User: A tyrosine on a strand of this DD-transpeptidase, from Caudoviricetes, sits among helices and loops in the site facing a nanobody.

The target sequence is: MDLLSIERIKTAHPSIRAKLLKDYTDANNKLGKGARLRLAYVYRSPQEQDLLYNRRPKITNAKGWQSIHNYGFAFDIVLLYDNDGNGTFEEASYSQIKDFDKDGLADWKEVTDLLKSRGWECGADWKKFKDAPHFQIPNAKNWREYKALIDAGKTITDNGIIYPKI

The starting nanobody is: QVQLVESGGGLVQAGGSLRLSCAASGLTIDPYDLGWFRQAPGKEREFVAAISFLGGTDYADSVKGRFTISRDNSKNTQYLQMNSLKPEDTAVYYCAALPSPLVGVEGRKQYWGQGTQVTVSS

Computed backbone of the complex, before any changes:
């Protein structure tokens, strides 16, 4: 298990943390030894989102508050590989075709199929602005609805992070 | 050639403090997430702290409230401030440059420093 990912799951919206931990663990267990699932991002603050929006080359069209990550309802994945067997997991990959365990099924597909089977919406399936590493809750509201809850003071605060109360 | 060099390790009494530095050369740290890991004898390398390229931080439960990670991109350096040290914190500490969305696609690497020893005496 990737300990950094376990800590990042704690930044997810409180309502989804237990499910995300369970599904992360199950997805990571699909990878055999020598491969590891990392959550590259879970929660991202609106201020961090603005910084990301302004970076070049462009990564996102979402300004602060305009990403589901800003409400703790999304996470991004990456696969790590320990190619030399020394436990350092020195390679990070977004390859959708790599098959480290040689089972005839790409590692990325093994993970993403499991996550989708658990109801997570995958950005690779979007018709516009595909985002293959991205996952989020199914039927997420438009960000304006979550922002409206926060503006109305309908919030949960945990470890200094403000979430919409749903 | 990418090189990460830790400094600031040493021997300290329990309850004491140390500040580790990790200077990078051969890469610019700005687009990387950065982290610290540690390894005690006979154990796997474990996560200590990370700071994203956007400034968000993550900490292992065992160090929360005692350790603070920071970065100074203008000096191409990251830091780990370690307070209230315990004998259990004794390990070799490694800094790392971690994958982020800004750092290429195929064949991305985590880069590791050579390690610096931290020894906390009781």
């Amino acid at each position: 298990m990737d300990l950094l990912s376990i800590e990042r799951i704690k930044t997810a919206h409180p309502s989804i943390r237990a499910k995300l931990l369970k599904d992360y663990t199950d997805a990571n267990n699909k990878l055999g030894k020598g491969a590891r699932l990392r959550l590259a991002y879970v929660y991202r603050s609106p201020q961090e989102q603005d910084l990301l929006y302004n970076r070049r080359p462009k990564i996102t069209n979402a300004k602060g508050w305009q990403s589901i990550h800003n409400y703790g309802f999304a996470f991004d994945i990456v696969l790590l590989y320990d190619n030399d067997g020394n436990g350092t997991f020195e390679e990070a990959s977004y390859s959708q075709i790599k098959d480290f365990d040689k089972d005839g099924l790409a590692d990325w597909k093994e993970v993403t199929d499991l996550l989708k089977s658990r109801g997570w919406e995958c950005g690779a399936d979007w018709k516009k602005f595909k985002d293959a590493p991205h996952f989020q809750i199914p039927n997420a509201k438009n960000w304006r609805e979550y922002k409206a809850l926060i503006d109305a003071g309908k919030t949960i605060t945990d470890n200094g992070i403000i979430y919409p109360k749903i | 050639q990418v090189q990460l060099v830790e400094s600031g390790g040493g021997l300290v009494q329990a309850g004491g403090s140390l500040r580790l530095s990790c200077a990078a050369s051969g890469l610019t740290i700005d687009p990387y997430d950065l982290g610290w890991f540690r390894q005690a004898p006979g154990k796997e390398r474990e996560f200590v702290a990370a700071i994203s390229f956007l400034g968000g931080t993550d900490y292992a439960d065992s160090v929360k409230g005692r350790f603070t990670i920071s970065r100074d991109n203008s000096k191409n350096t990251q830091y780990l401030q370690m307070n209230s040290l315990k004998p259990e914190d004794t390990a070799v500490y490694y800094c790392a440059a971690l994958p982020s969305p800004l750092v290429g696609v195929e064949g991305r690497k985590q880069y590791w420093g050579q390690g610096t020893q931290v020894t906390v005496s009781s």

How should I read the substitutions?

Reply: That tyrosine is the target's Y41. Numbering is sequential along each chain, with no antibody scheme. Every substitution is in the binder, and each variant is compared with the running best. All structures and binding outcomes here are computed predictions, not measurements.

User: Is binding worse or better with D58→G in CDR2?

Reply: Better, as predicted. The aspartate packs against target L4 and forms a salt bridge with R8, while glycine makes no lasting contact. Binder D61 also stops sitting near the like-charged target E7, and that relief may outweigh the lost bridge. This variant becomes the running best.

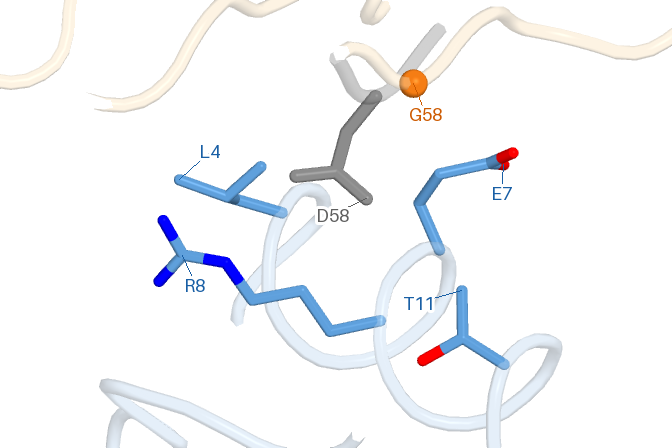
D58→G near target L4, E7 and R8, with the old side chain gray, the new one orange and target residues blue. Each close-up shows one of several predicted models, with close polar atoms joined by dashes; only those that persist from model to model count as bonds in the text.

User: Real talk, are P101→F and G104→R in CDR3 bad news for binding?

Reply: No, good news: predicted binding rises. Proline touches target A40 and Y41, whereas phenylalanine spans Y41, L52, I59 and D76. Glycine has no stable partner, but arginine lies against target Y94 and P133 and forms a salt bridge with D131. Either gain could be responsible, and both substitutions carry forward.

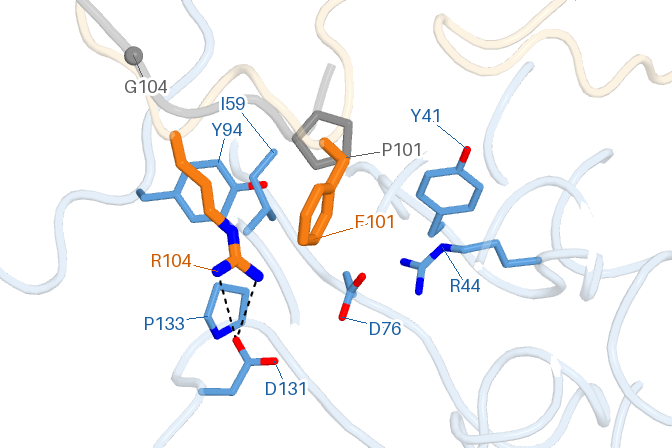
P101→F and G104→R with target Y41, I59, D76, Y94, D131 and P133.

User: Weaker or stronger: the binder with S52→R in CDR2?

Reply: Neither; the prediction is about the same. Serine hydrogen-bonds to target Y41 and E48. Arginine instead bonds to the A40 backbone and packs on Y41, but brings its positive charge near target R8. Gains and losses may cancel, and serine stays.

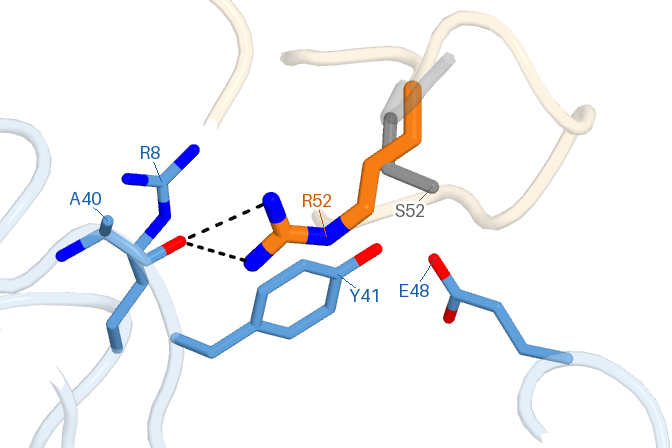
S52→R with target R8, A40, Y41 and E48.

User: Does F53→K in CDR2 disrupt association with the target?

Reply: Yes, predicted association is severely disrupted. Phenylalanine rests on target L52 and R55; with lysine, the complex cannot be placed reliably. Trading a hydrophobic ring for a positive charge beside an arginine is a plausible cause. F53 stays.

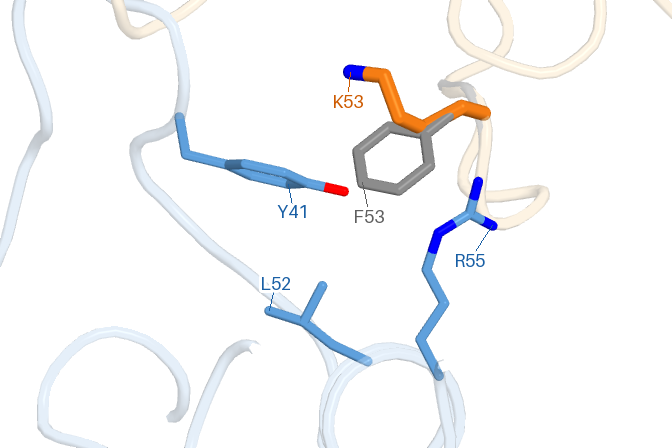
F53→K laid onto the earlier design's pose, with target Y41, L52 and R55.

User: Is binding worse or better with L54→F in CDR2 plus R104→K?

Reply: Far worse in the prediction, with no dependable binding arrangement. In the running best, L54 nestles among target Y41, E48, L51 and L52, and R104 pairs with D131. A ring might crowd the first site, and lysine might fit the second poorly, but this variant cannot separate them. Neither is kept.

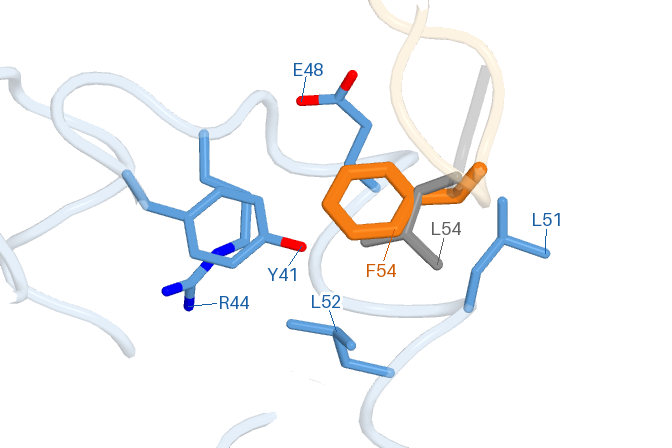
L54→F with target Y41, R44, E48, L51 and L52.

User: Are L54→V and CDR3's V103→F bad news for binding?

Reply: Yes, modelled binding suffers. The shorter valine at 54 keeps target E48, L51 and L52 but loses Y41. Position 103 leaves target A92 and Y94 for I59. Binder F101 gains a backbone hydrogen bond to target Y94, and binder L102 meets Y41 and L52, suggesting that CDR3 shifts. Blame cannot be divided, and both are dropped.

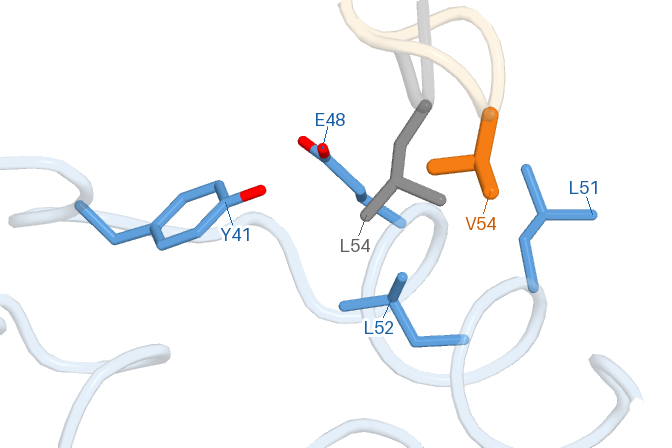
L54→V with target Y41, E48, L51 and L52.

User: Weaker or stronger: the binder with L98→E in CDR3?

Reply: Much weaker, by prediction, and its placement becomes uncertain. Leucine only grazes target L4 and R38, so those contacts hardly explain the loss. It may support the loop or occupy a sheltered spot unsuited to charge. L98 stays.

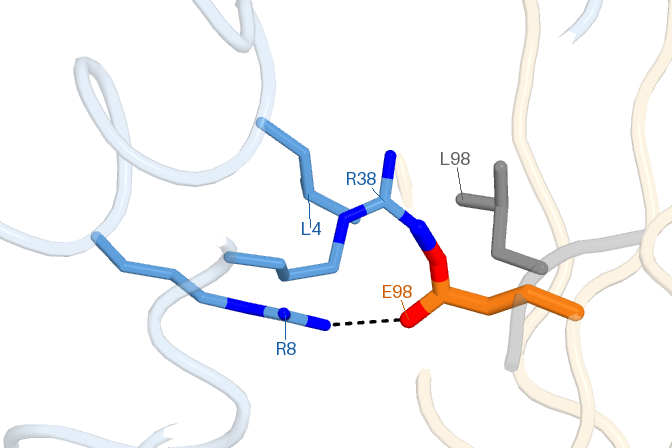
L98→E with target L4, R8 and R38.

User: Does L54→I disrupt association?

Reply: Yes, computed association weakens. Isoleucine retains target E48, L51 and L52 but, like valine, misses Y41. Since it is the same size as leucine, shape seems to matter: branching next to the backbone may suit this site less well. Leucine stays.

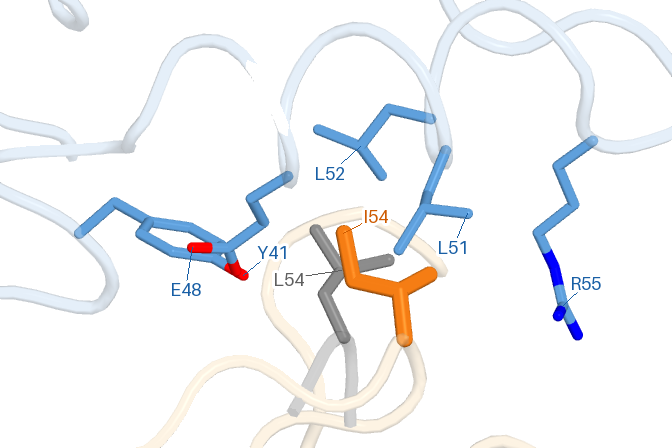
L54→I with target Y41, E48, L51, L52 and R55.

User: Is binding worse or better with R108→L in CDR3?

Reply: It is predicted to be better. Arginine merely brushes target E90 and A92. Leucine packs on A92, and their backbones hydrogen-bond, while binder L54 and F101 pick up target R44. A compact nonpolar side chain may settle more readily against the alanine. This is the new running best.

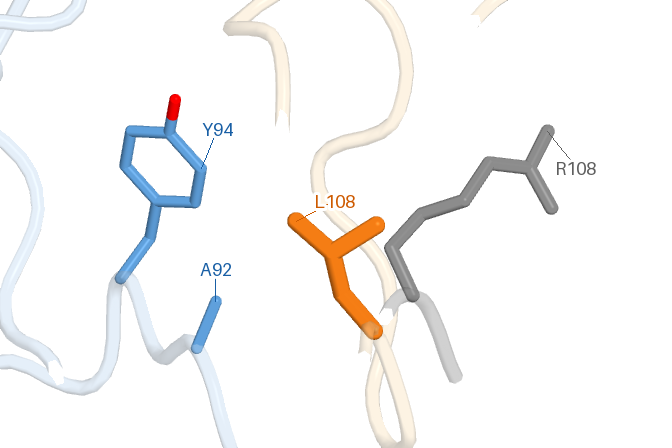
R108→L with target A92 and Y94.

User: Are L98→V and K109→Y, both in CDR3, bad news for binding?

Reply: Yes, predicted binding suffers badly, and no trustworthy complex emerges. L98 lightly touches target L4 and R38, and K109 lightly touches E90 and A92, so the contacts explain little. Both replacements tried at 98 accompany large losses, hinting at a structural role, though tyrosine could be responsible here. Neither carries forward.

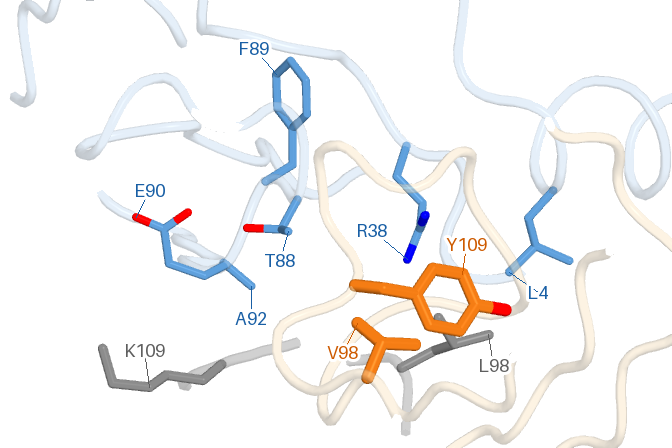
L98→V and K109→Y laid onto the earlier design's pose, with target L4, R38, E90 and A92.

User: Weaker or stronger: the binder with F53→Y and L108→F?

Reply: Far weaker, as modelled. Tyrosine keeps target L52 but loses R55, while F108 preserves leucine's packing and backbone bond with A92. Binder L54 and F101 lose target R44, although F101 gains I59. The contacts cast more suspicion on the added hydroxyl at 53, without isolating it. Both are discarded.

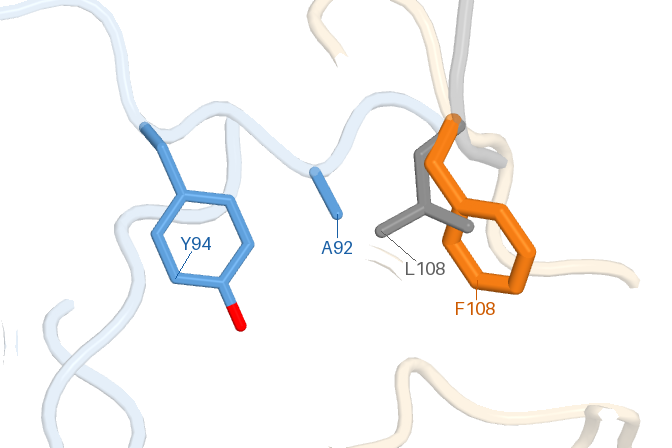
L108→F with target A92 and Y94.

User: Do G55→L in CDR2 and Q110→P in CDR3 disrupt association?

Reply: Yes, predicted association falls sharply, leaving no credible pose. G55 scarcely meets target E48. Q110, however, hydrogen-bonds to target R38 and the backbones of T88, F89 and E90. Proline lacks both glutamine's side-chain amide and a backbone NH, making it the likelier culprit. The running best stands.

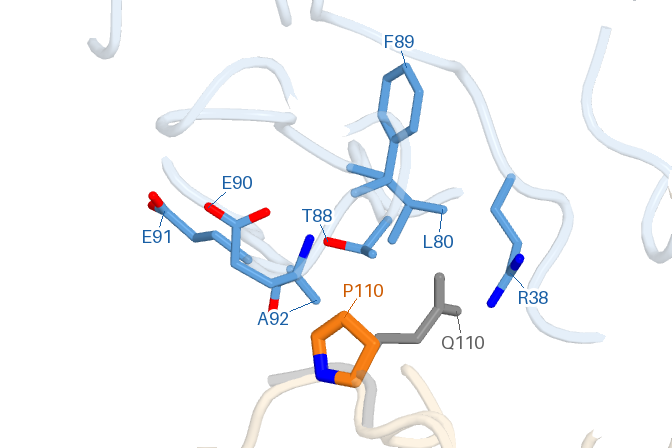
Q110→P laid onto the earlier design's pose, with target R38, T88, F89 and E90.

User: Is binding worse or better with L54→F alone?

Reply: Much worse, the prediction says. The ring keeps target Y41, E48, L51 and L52 but loses R44. Binder S52 loses its hydrogen bonds to target Y41 and E48, and binder G56 its backbone bond to E48. Binder E106 gains bonds to target S93 and S95, apparently without compensating. The extra bulk may displace CDR2, and could account for the earlier loss alongside R104→K. L54 stays.

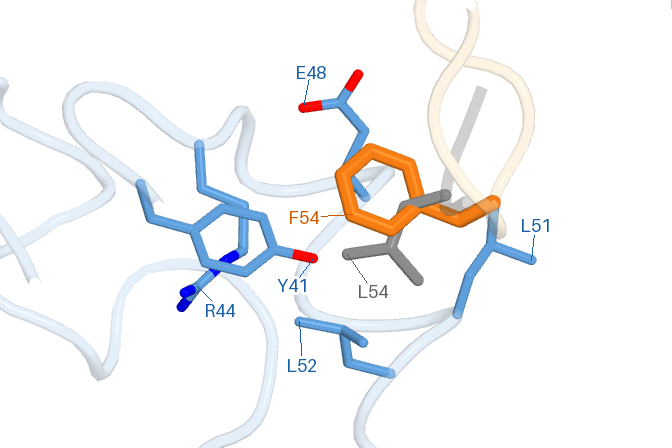
L54→F with target Y41, R44, E48, L51 and L52.

User: Is Q110→Y bad news for binding?

Reply: Yes, computed binding drops steeply. Tyrosine keeps the hydrogen bonds to target R38 and the E90 backbone, and adds packing on L80, F89 and A92. It loses glutamine's bonds to the T88 and F89 backbones, however. Framework contacts around target L3, L4 and E7 rearrange, and binder S52 loses its bond to E48. Added packing seems a poor substitute for that polar fit, so Q110 stays.

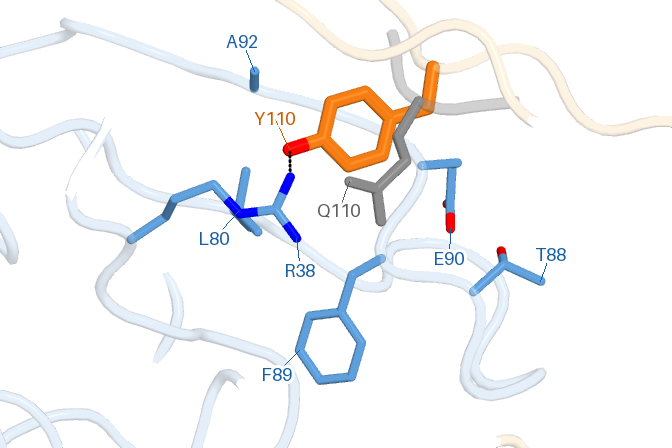
Q110→Y with target R38, L80, T88, F89, E90 and A92.

User: Weaker or stronger: the binder with G55→L and V103→G?

Reply: Much stronger, by prediction, though the contacts do not explain it well. Position 55 goes from grazing target E48 to having no regular partner, and 103 only skims Y94 either way. Binder F101 gains target D76, while the R44 contacts and binder G56's bond to E48 disappear. The loops may settle differently, but neither substitution can take sole credit. Both enter the running best, which also strengthens the case against proline at 110.

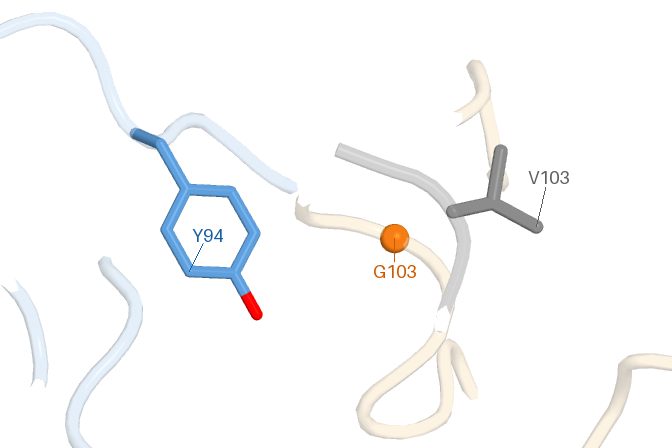
V103→G with target Y94.

User: Do the reversions F101→P and G103→V disrupt association?

Reply: Yes, modelled association is greatly weakened. Phenylalanine covers target Y41, L52 and D76, whereas proline reaches only Y41. Position 103 still just skims Y94, and binder L108 regains its packing and backbone bond with target A92. Losing the ring is the most visible explanation, but valine may contribute. F101 and G103 stay.

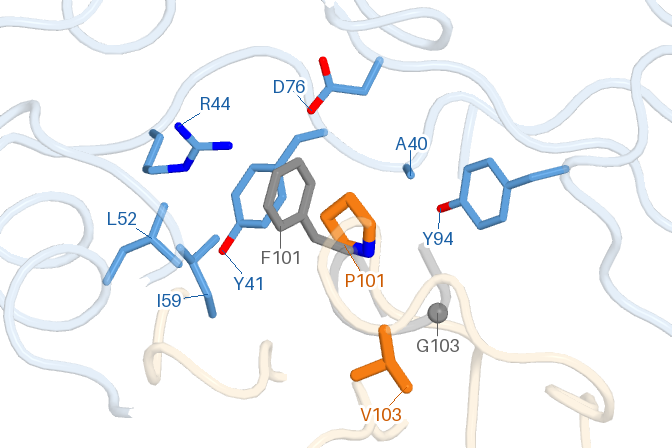
F101→P and G103→V with target Y41, L52, D76 and Y94.

User: Is binding worse or better with L54→D and R104→K?

Reply: Far worse as predicted, with no reliable docking arrangement. Aspartate would put a negative charge beside target E48, where leucine also packs on Y41, L51 and L52. Lysine lacks the flat guanidinium group of R104, which contacts target Y94, P133 and D131. It is never tried alone, so its own cost is unknown. Neither is kept.

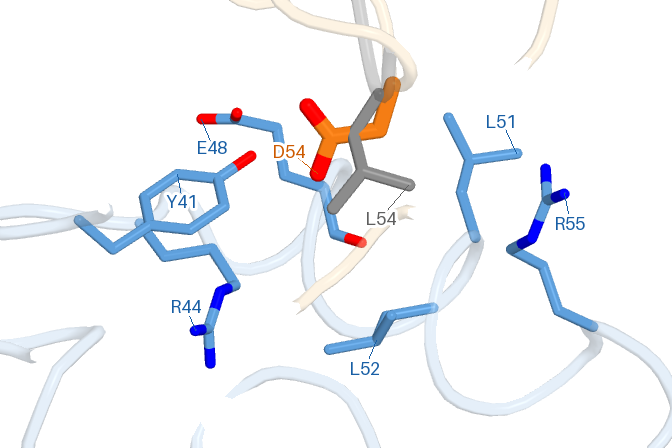
L54→D laid onto the earlier design's pose, with target Y41, E48, L51 and L52.

User: Which design comes out best overall?

Reply: The one carrying G55→L, D58→G, P101→F, V103→G, G104→R and R108→L. Its predicted binding is far better than the starting nanobody's, and its interface is modelled with confidence.

Its sequence is: QVQLVESGGGLVQAGGSLRLSCAASGLTIDPYDLGWFRQAPGKEREFVAAISFLLGTGYADSVKGRFTISRDNSKNTQYLQMNSLKPEDTAVYYCAALPSFLGRVEGLKQYWGQGTQVTVSS

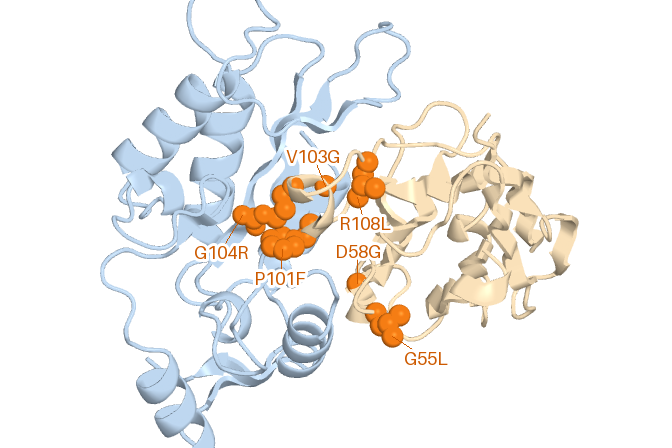
The whole final complex, with the target pale blue, the binder pale orange and side chains that differ from the start as orange spheres.

User: What does this target want from a binder?

Reply: The predictions favor hydrophobic side chains of the right shape around target Y41 and L52: phenylalanine at binder 53, leucine at 54 and phenylalanine at 101. They favor glutamine at 110, bonding to target R38 and the T88–E90 backbone, and a design with arginine at 104 paired with target D131.

In the final model, binder S52 bonds to target E48, and binder D33 and D61 pair with target R8 and K10. Framework F37 and F47 cover target L3, L4 and E7, while W112 meets T88. Away from the main contacts, the predictions favor glycine at binder 58, leucine at 98 and 108, and L55 together with G103.

They disfavor lysine at 53, glutamate at 98, a ring or early branching at 54, and tyrosine or probably proline at 110. Extra contacts are not enough when they come at the expense of the existing packing and hydrogen bonds.